# Fitting a nanobody to a universal stress protein

A binder at this site faces a chemical problem: nonpolar side chains lie among acidic and basic ones, across a surface built mostly of strands and helices. Covering the greasy parts is favorable, but taking water away from a charge is costly unless it finds a partner.

The target is a universal stress protein from Sutterellaceae: MKVLICTDGSTLSEKAVEAAIGVAKPLNAELVGITVIAEASLKGAPETVKRLKQIEEMTKEAGLDCTIKAVVAPAPWIGITETAKEEEVDFVVMASRGMGSIGSLLLGSETQKTLSSIDRPVLVVR

The starting binder is a 123-residue nanobody: AVQLQASGGGFVQPGGSLRLSCAASGFAFAILKRGWFRQAPGKEREFVSAIGLLDGTTYYADSVKGRFTISRDNSKNTVYLQMNSLRAEDTATYYCAADLRYSGKNYDRFDYWGQGTQVTVSS

Co-folded model of the target and the binder:
């Protein structure tokens, strides 16, 4: 069993990583931890390294196997959807909103697009 | 796409040293793992060394432990293979490799490959 988790470095996405770990432990599941980098940005982002290192550290502390991946895509929802298919994950864990979302919205735009596009179960963390 | 350029091969006497370099371009900032493989004529390509770029963990084939050292310069998107105490059996084409994935279990699996550089150890 494989579980995909995506982080954008926000506090809410950190809660999503924690939830994914909580689900993965009793299932003895593998984690695939990603962050999505926009194709329009060619800079090596220090944030990419920090985000991925955070997932690696949290999963290592929990004693879980995690594959870390940097994903280049036009938008986060595209990267999430394509990675879920490519890695053949069983379900996805993600935050309800990203860093730039309006706090009054129930779901951020990337989360809404992911839910509209994906054919795997999604656990949305609020 | 990731593009890899290996260099630094050449002729060396047994017991000598060489340093190979592998520069990455394209989406090099997304690379999480780098490695070196080698292939002698008539033999299968074999793993030499790898390094995880998040944690710096290094891996070596038993045949090269203690003689070869992999290292990195992230500011140049370049990895190196310092090869000391070279032997005739080290003669091969050396290939550098990269991957956008990293896990300790699959330290020797790579999706992106550069052109090789020839290392010849002649007595």
């Amino acid at each position: 069993m494989k579980v995909l988790i995506c982080t954008d470095g926000s506090t809410l996405s950190e809660k999503a990583v924690e939830a994914a770990i909580g689900v993965a432990k009793p299932l003895n599941a593998e984690l695939v931890g990603i962050t999505v980098i926009a194709e329009a940005s060619l800079k090596g982002a220090p944030e990419t390294v920090k985000r991925l290192k955070q997932i690696e550290e949290m999963t290592k502390e929990a004693g879980l196997d995690c594959t870390i991946k940097a994903v280049v895509a036009p938008a986060p929802w595209i990267g999430i959807t394509e990675t879920a298919k490519e890695e053949e994950v069983d379900f996805v864990v993600m935050a309800s909103r990203g860093m730039g979302s309006i706090g009054s919205l129930l779901l951020g735009s990337e989360t809404q697009k992911t839910l509209s596009s994906i054919d795997r179960p999604v656990l949305v963390v609020r | 796409a990731v593009q890899l350029q290996a260099s630094g091969g050449g002729f060396v006497q047994p017991g000598g040293s060489l340093r190979l370099s592998c520069a990455a371009s394209g989406f090099a900032f997304a690379i999480l793992k780098r490695g070196w493989f080698r292939q002698a004529p008539g033999k299968e390509r074999e793993f030499v060394s790898a390094i995880g770029l998040l944690d710096g963990t290094t891996y070596y084939a038993d045949s090269v432990k203690g003689r070869f050292t992999i290292s990195r310069d992230n500011s140049k998107n370049t990895v190196y293979l310092q090869m000391n105490s070279l032997r005739a059996e080290d003669t091969a084409t050396y290939y550098c490799a990269a991957d956008l994935r990293y896990s300790g279990k699959n330290y020797d699996r790579f999706d992106y490959w550069g052109q090789g550089t020839q290392v010849t150890v002649s007595s």

Numbering runs sequentially along each chain rather than following an antibody scheme, and CDR1 to CDR3 are the binder's variable loops. All structures and binding effects here come from computation, not experiment. Each candidate adds one mutation to the incumbent, the best design so far.

## Candidate 1

Q: What does R101->H do in CDR3?

A: It ranks lower, so the start remains the incumbent. Neither design has a reliable pose, leaving no contacts to explain the difference.

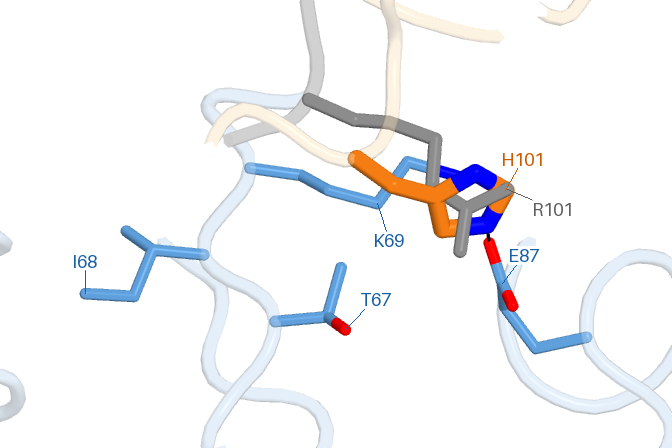
R101->H with target T67, I68, K69 and E87, showing the old side chain in gray, the new in orange and target residues in blue. Throughout, dashed lines are the polar contacts of just the one model drawn; the description keeps to bonds found in a majority of the models.

## Candidate 2

Q: How does G104->K in CDR3 fare?

A: Computed binding goes up, and this candidate becomes the incumbent. The binder now docks confidently, although K104 lies near target K60. Like charges repel, so that pairing does not explain the gain.

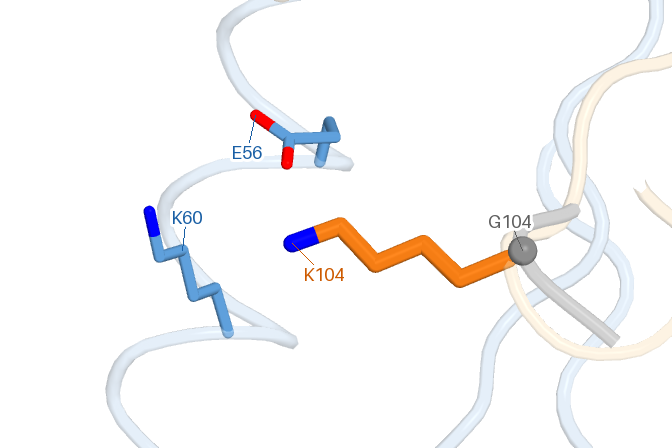
G104->K with target E56 and K60.

## Candidate 3

Q: What follows from S103->Y, next door?

A: It scores far below the incumbent. Binder S103 rests against target T67, whereas the tyrosine variant cannot be placed reliably. The ring may be too bulky here.

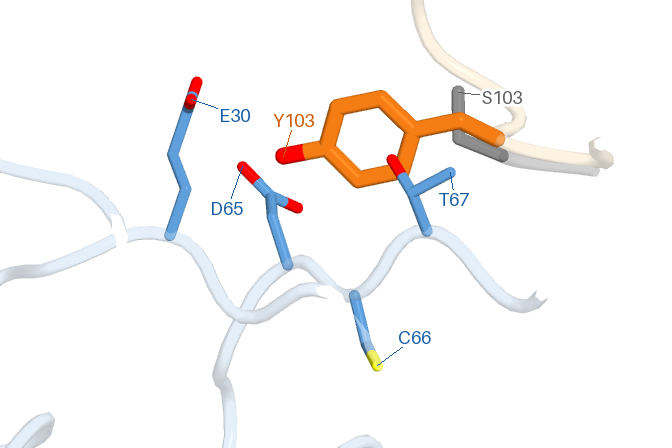
S103->Y with target E30, D65, C66 and T67.

## Candidate 4

Q: How does L32->F in CDR1 compare?

A: It ranks far lower. Binder L32 nestles against target L52, I68 and K69, and phenylalanine leaves the pose uncertain. Both side chains are hydrophobic, which suggests that size and shape matter.

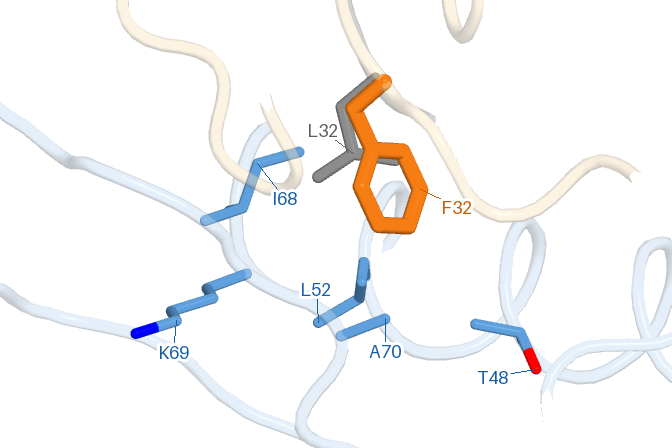
L32->F with target L52, I68 and K69.

## Candidate 5

Q: What happens with S103->Q?

A: Computed binding goes down. Glutamine touches target T67 just as serine does, so no lost partner explains the drop. Together with the tyrosine result, it suggests a preference for a small residue.

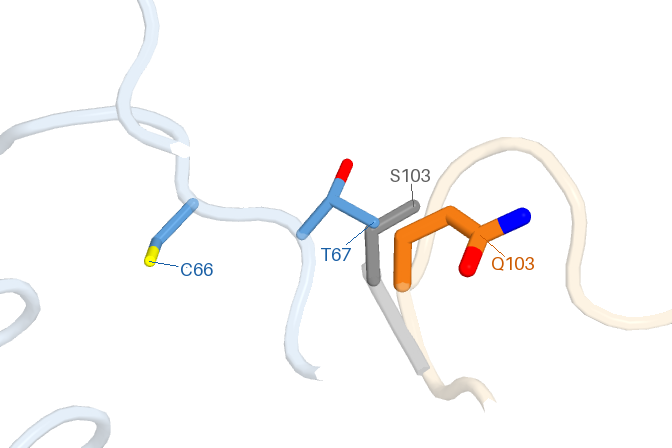
S103->Q with target C66 and T67.

## Candidate 6

Q: Where does Y102->I in CDR3 rank?

A: It ranks lower than the incumbent. Both residues form a backbone hydrogen bond with the backbone of target I68. Elsewhere, binder F29 gains contact with target S41, and binder K104 leaves target K60. None of this clearly accounts for the loss.

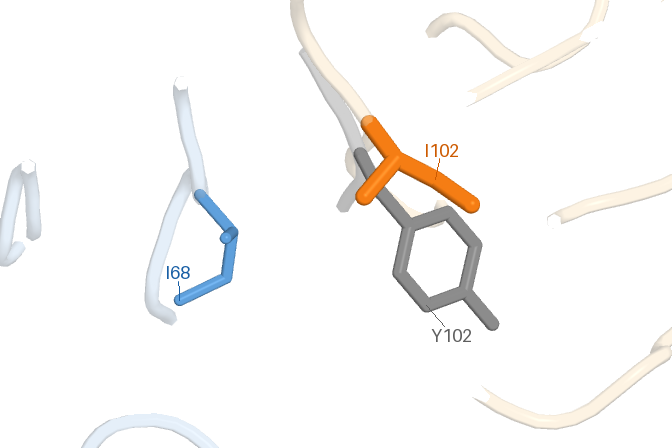
Y102->I with target I68.

## Candidate 7

Q: What does Y102->L do?

A: This candidate also scores below the incumbent. The backbone bond to target I68 survives. Binder S103 gains a hydrogen bond to target T67, binder K105 gains a salt bridge to target E30, and binder K104 again leaves target K60. Attractive-looking contacts need not add up to a higher rank.

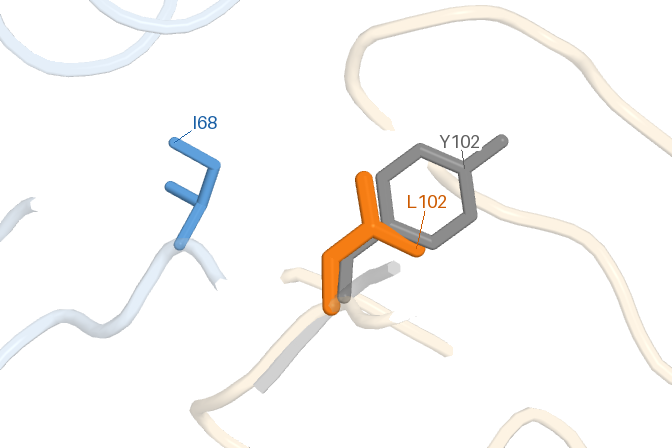
Y102->L with target I68.

## Candidate 8

Q: What is the effect of K104->R?

A: The ranking is about unchanged, and lysine stays. Where lysine simply sits near target K60, arginine lies against it and forms a salt bridge with target E56. The cost of shedding water may offset that bridge.

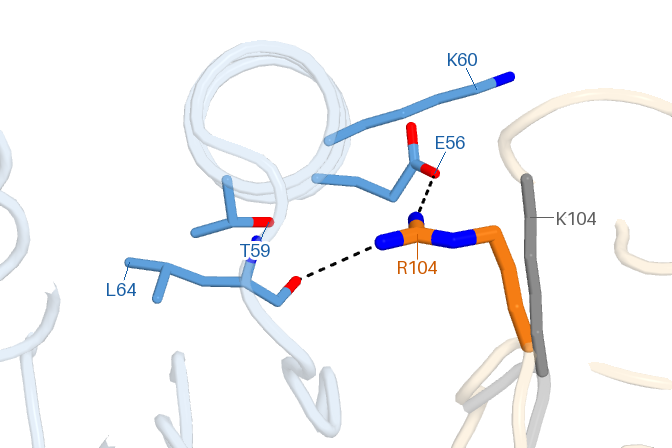
K104->R with target E56, T59, K60 and L64.

## Candidate 9

Q: How does L53->I in CDR2 fare?

A: It ranks far higher and joins K104 in the incumbent. Neither side chain touches the target consistently. However, neighboring binder L54 trades contact with target I68 for target K53, while binder Y102 now leans on I68. Isoleucine branches closer to the backbone, which may reshape the loop and seat these residues better.

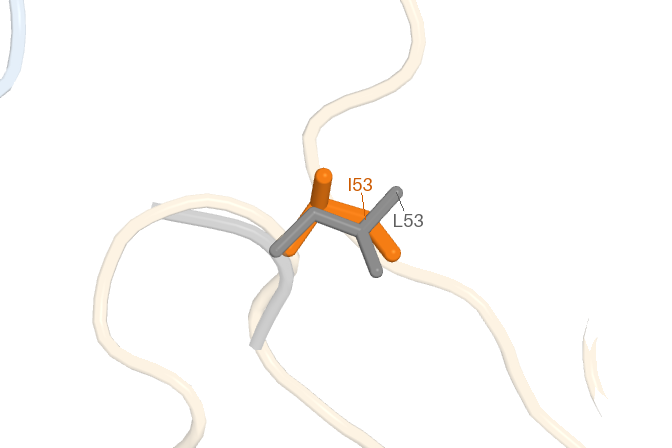
L53->I, with no target residue close enough to draw.

## Candidate 10

Q: What happens with I53->K?

A: Computed binding goes down sharply. Binder I53 has no lasting target contact, yet with lysine the docking becomes unreliable. This fits a structural role for a suitably shaped nonpolar residue.

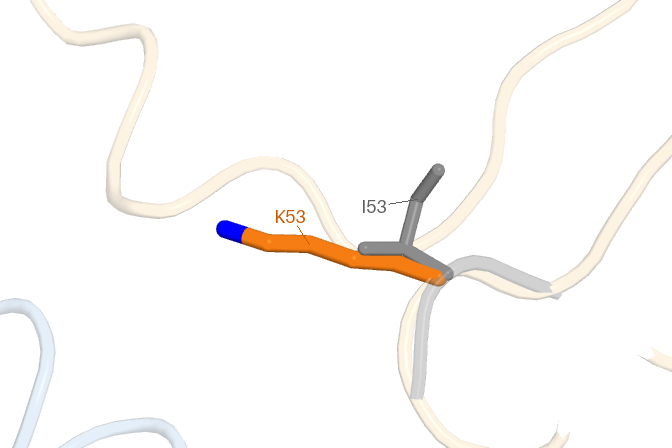
I53->K laid onto the incumbent's pose, with no target residue within drawing range.

## Candidate 11

Q: How does R101->G compare?

A: It scores far below the incumbent. Arginine lies along target T67 and K69 and forms a salt bridge with target E87, while glycine only grazes target I68 and K69. Binder K105 also loses its packing against target D65. Arginine's reach and charge probably both matter, consistent with the earlier drop for the shorter, mostly neutral histidine.

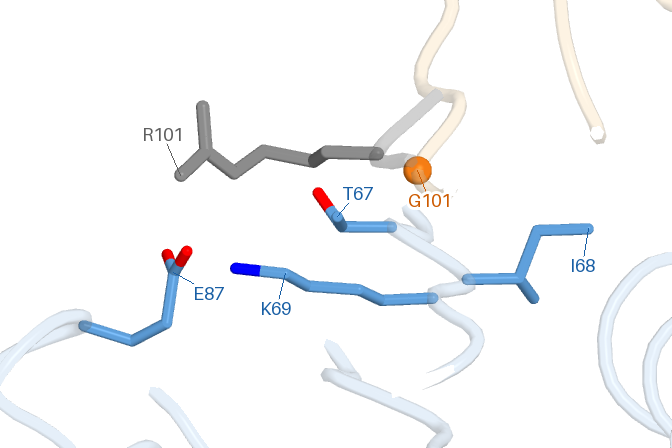
R101->G with target T67, I68, K69 and E87.

## Candidate 12

Q: What does D111->N do in CDR3?

A: Computed binding holds about level, and D111 is kept. Neither residue has a steady partner on the target, so this charge appears to matter little.

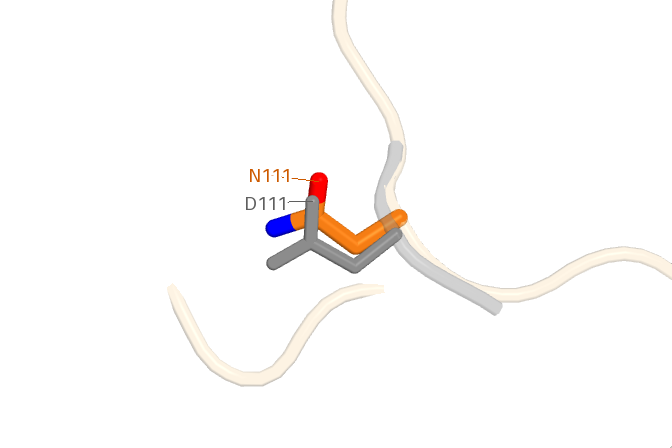
D111->N, with no target residue near enough to show.

## Candidate 13

Q: Where does Y102->D rank?

A: It ranks far lower. Tyrosine presses against target E56 and I68 and makes the backbone bond to I68; aspartate keeps none of these contacts. The pose shifts, binder F29 loses target I37, and binder R101 loses its bridge to target E87. A short, charged side chain plausibly suits neither acidic E56 nor nonpolar I68.

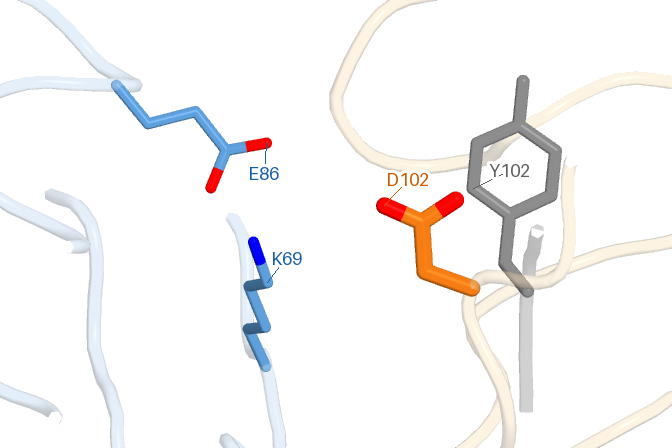
Y102->D with target K69 and E86, the old binder laid onto the new pose.

## Candidate 14

Q: What follows from L32->Y?

A: Computed binding goes down steeply. Leucine's fit against target L52, I68 and K69 gives way to an uncertain pose. With phenylalanine behaving alike, this spot seems too tight for an aromatic ring.

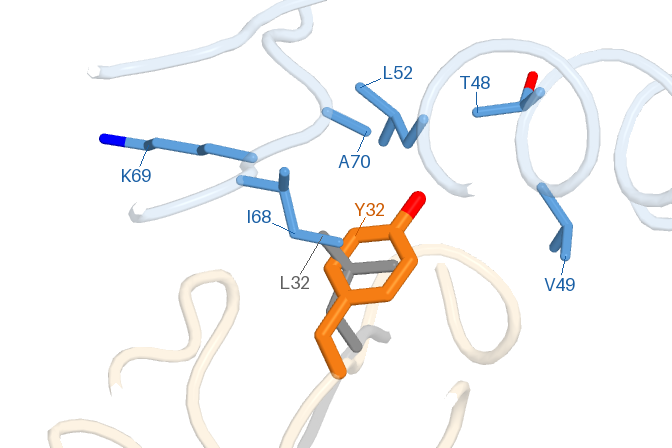
L32->Y with target V49, L52, I68 and K69.

## Candidate 15

Q: What is the effect of N106->D in CDR3?

A: It scores above the incumbent and replaces it. Neither residue engages the target steadily, but binder F29 gains contact with target V49, and binder L100 settles against target A70. The benefit may be indirect, through loop shape or charge balance beside binder K104 and K105.

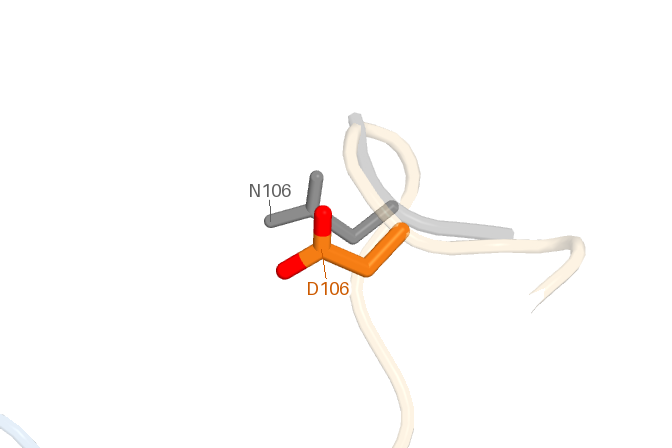
N106->D, with no target residue close enough to draw.

## Candidate 16

Q: How does D55->S in CDR2 fare?

A: It roughly ties with the incumbent, so D55 stays. Aspartate sits near the like charge of target E56, which serine only brushes. Meanwhile, binder K105 loses its packing and salt bridge with target D65, perhaps cancelling any relief from repulsion.

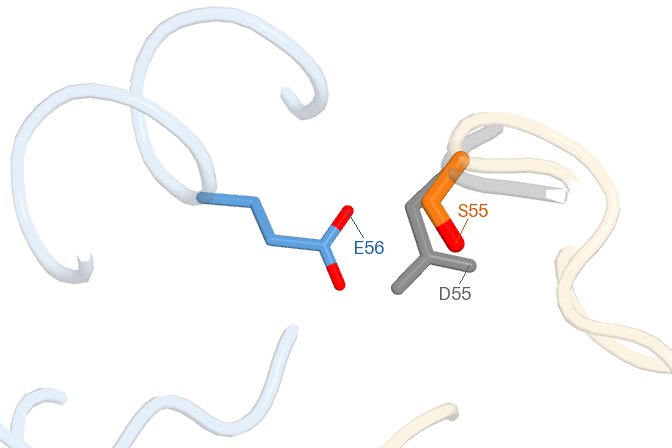
D55->S with target E56.

## What this target wants

The best design overall is candidate 15, which carries G104->K, L53->I and N106->D. It ranks far higher than the start and has a confidently predicted interface.

Its sequence is: AVQLQASGGGFVQPGGSLRLSCAASGFAFAILKRGWFRQAPGKEREFVSAIGILDGTTYYADSVKGRFTISRDNSKNTVYLQMNSLRAEDTATYYCAADLRYSKKDYDRFDYWGQGTQVTVSS

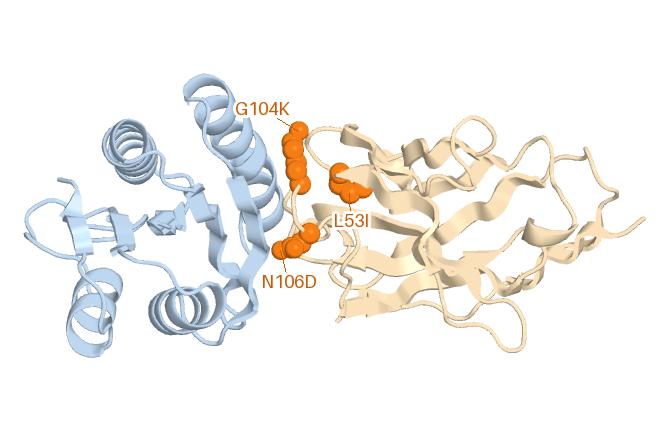
The whole final complex, with the target in pale blue, the binder in pale orange and side chains that differ from the start as orange spheres.

The predictions favor a CDR3 that pairs with a target strand, through backbone hydrogen bonds from binder L100 to target A70 and from binder Y102 to target I68. Side chains still matter along this stretch: a long, positive arginine at 101 to reach target E87, tyrosine at 102, and a small serine at 103 against target T67. Binder K105 adds modelled salt bridges to target E30 and D65.

Beside the strand, the modelled interface is largely nonpolar. Binder F27 covers target L42 and V72, binder F29 meets target I37, A45, P46 and V49, and binder L54 rests on target L52 and K53, although no candidate varies these binder positions. At binder position 32, leucine is strongly preferred to either aromatic residue tried.

The predictions also favor isoleucine at binder position 53, lysine or arginine over glycine at 104, and aspartate at 106, possibly because they help shape the loops. They argue against rings at 32, larger residues at 103, shorter ones at 101, aliphatic or acidic replacements at 102, and lysine at 53. An extra salt bridge or one less repulsion does not by itself ensure better computed binding.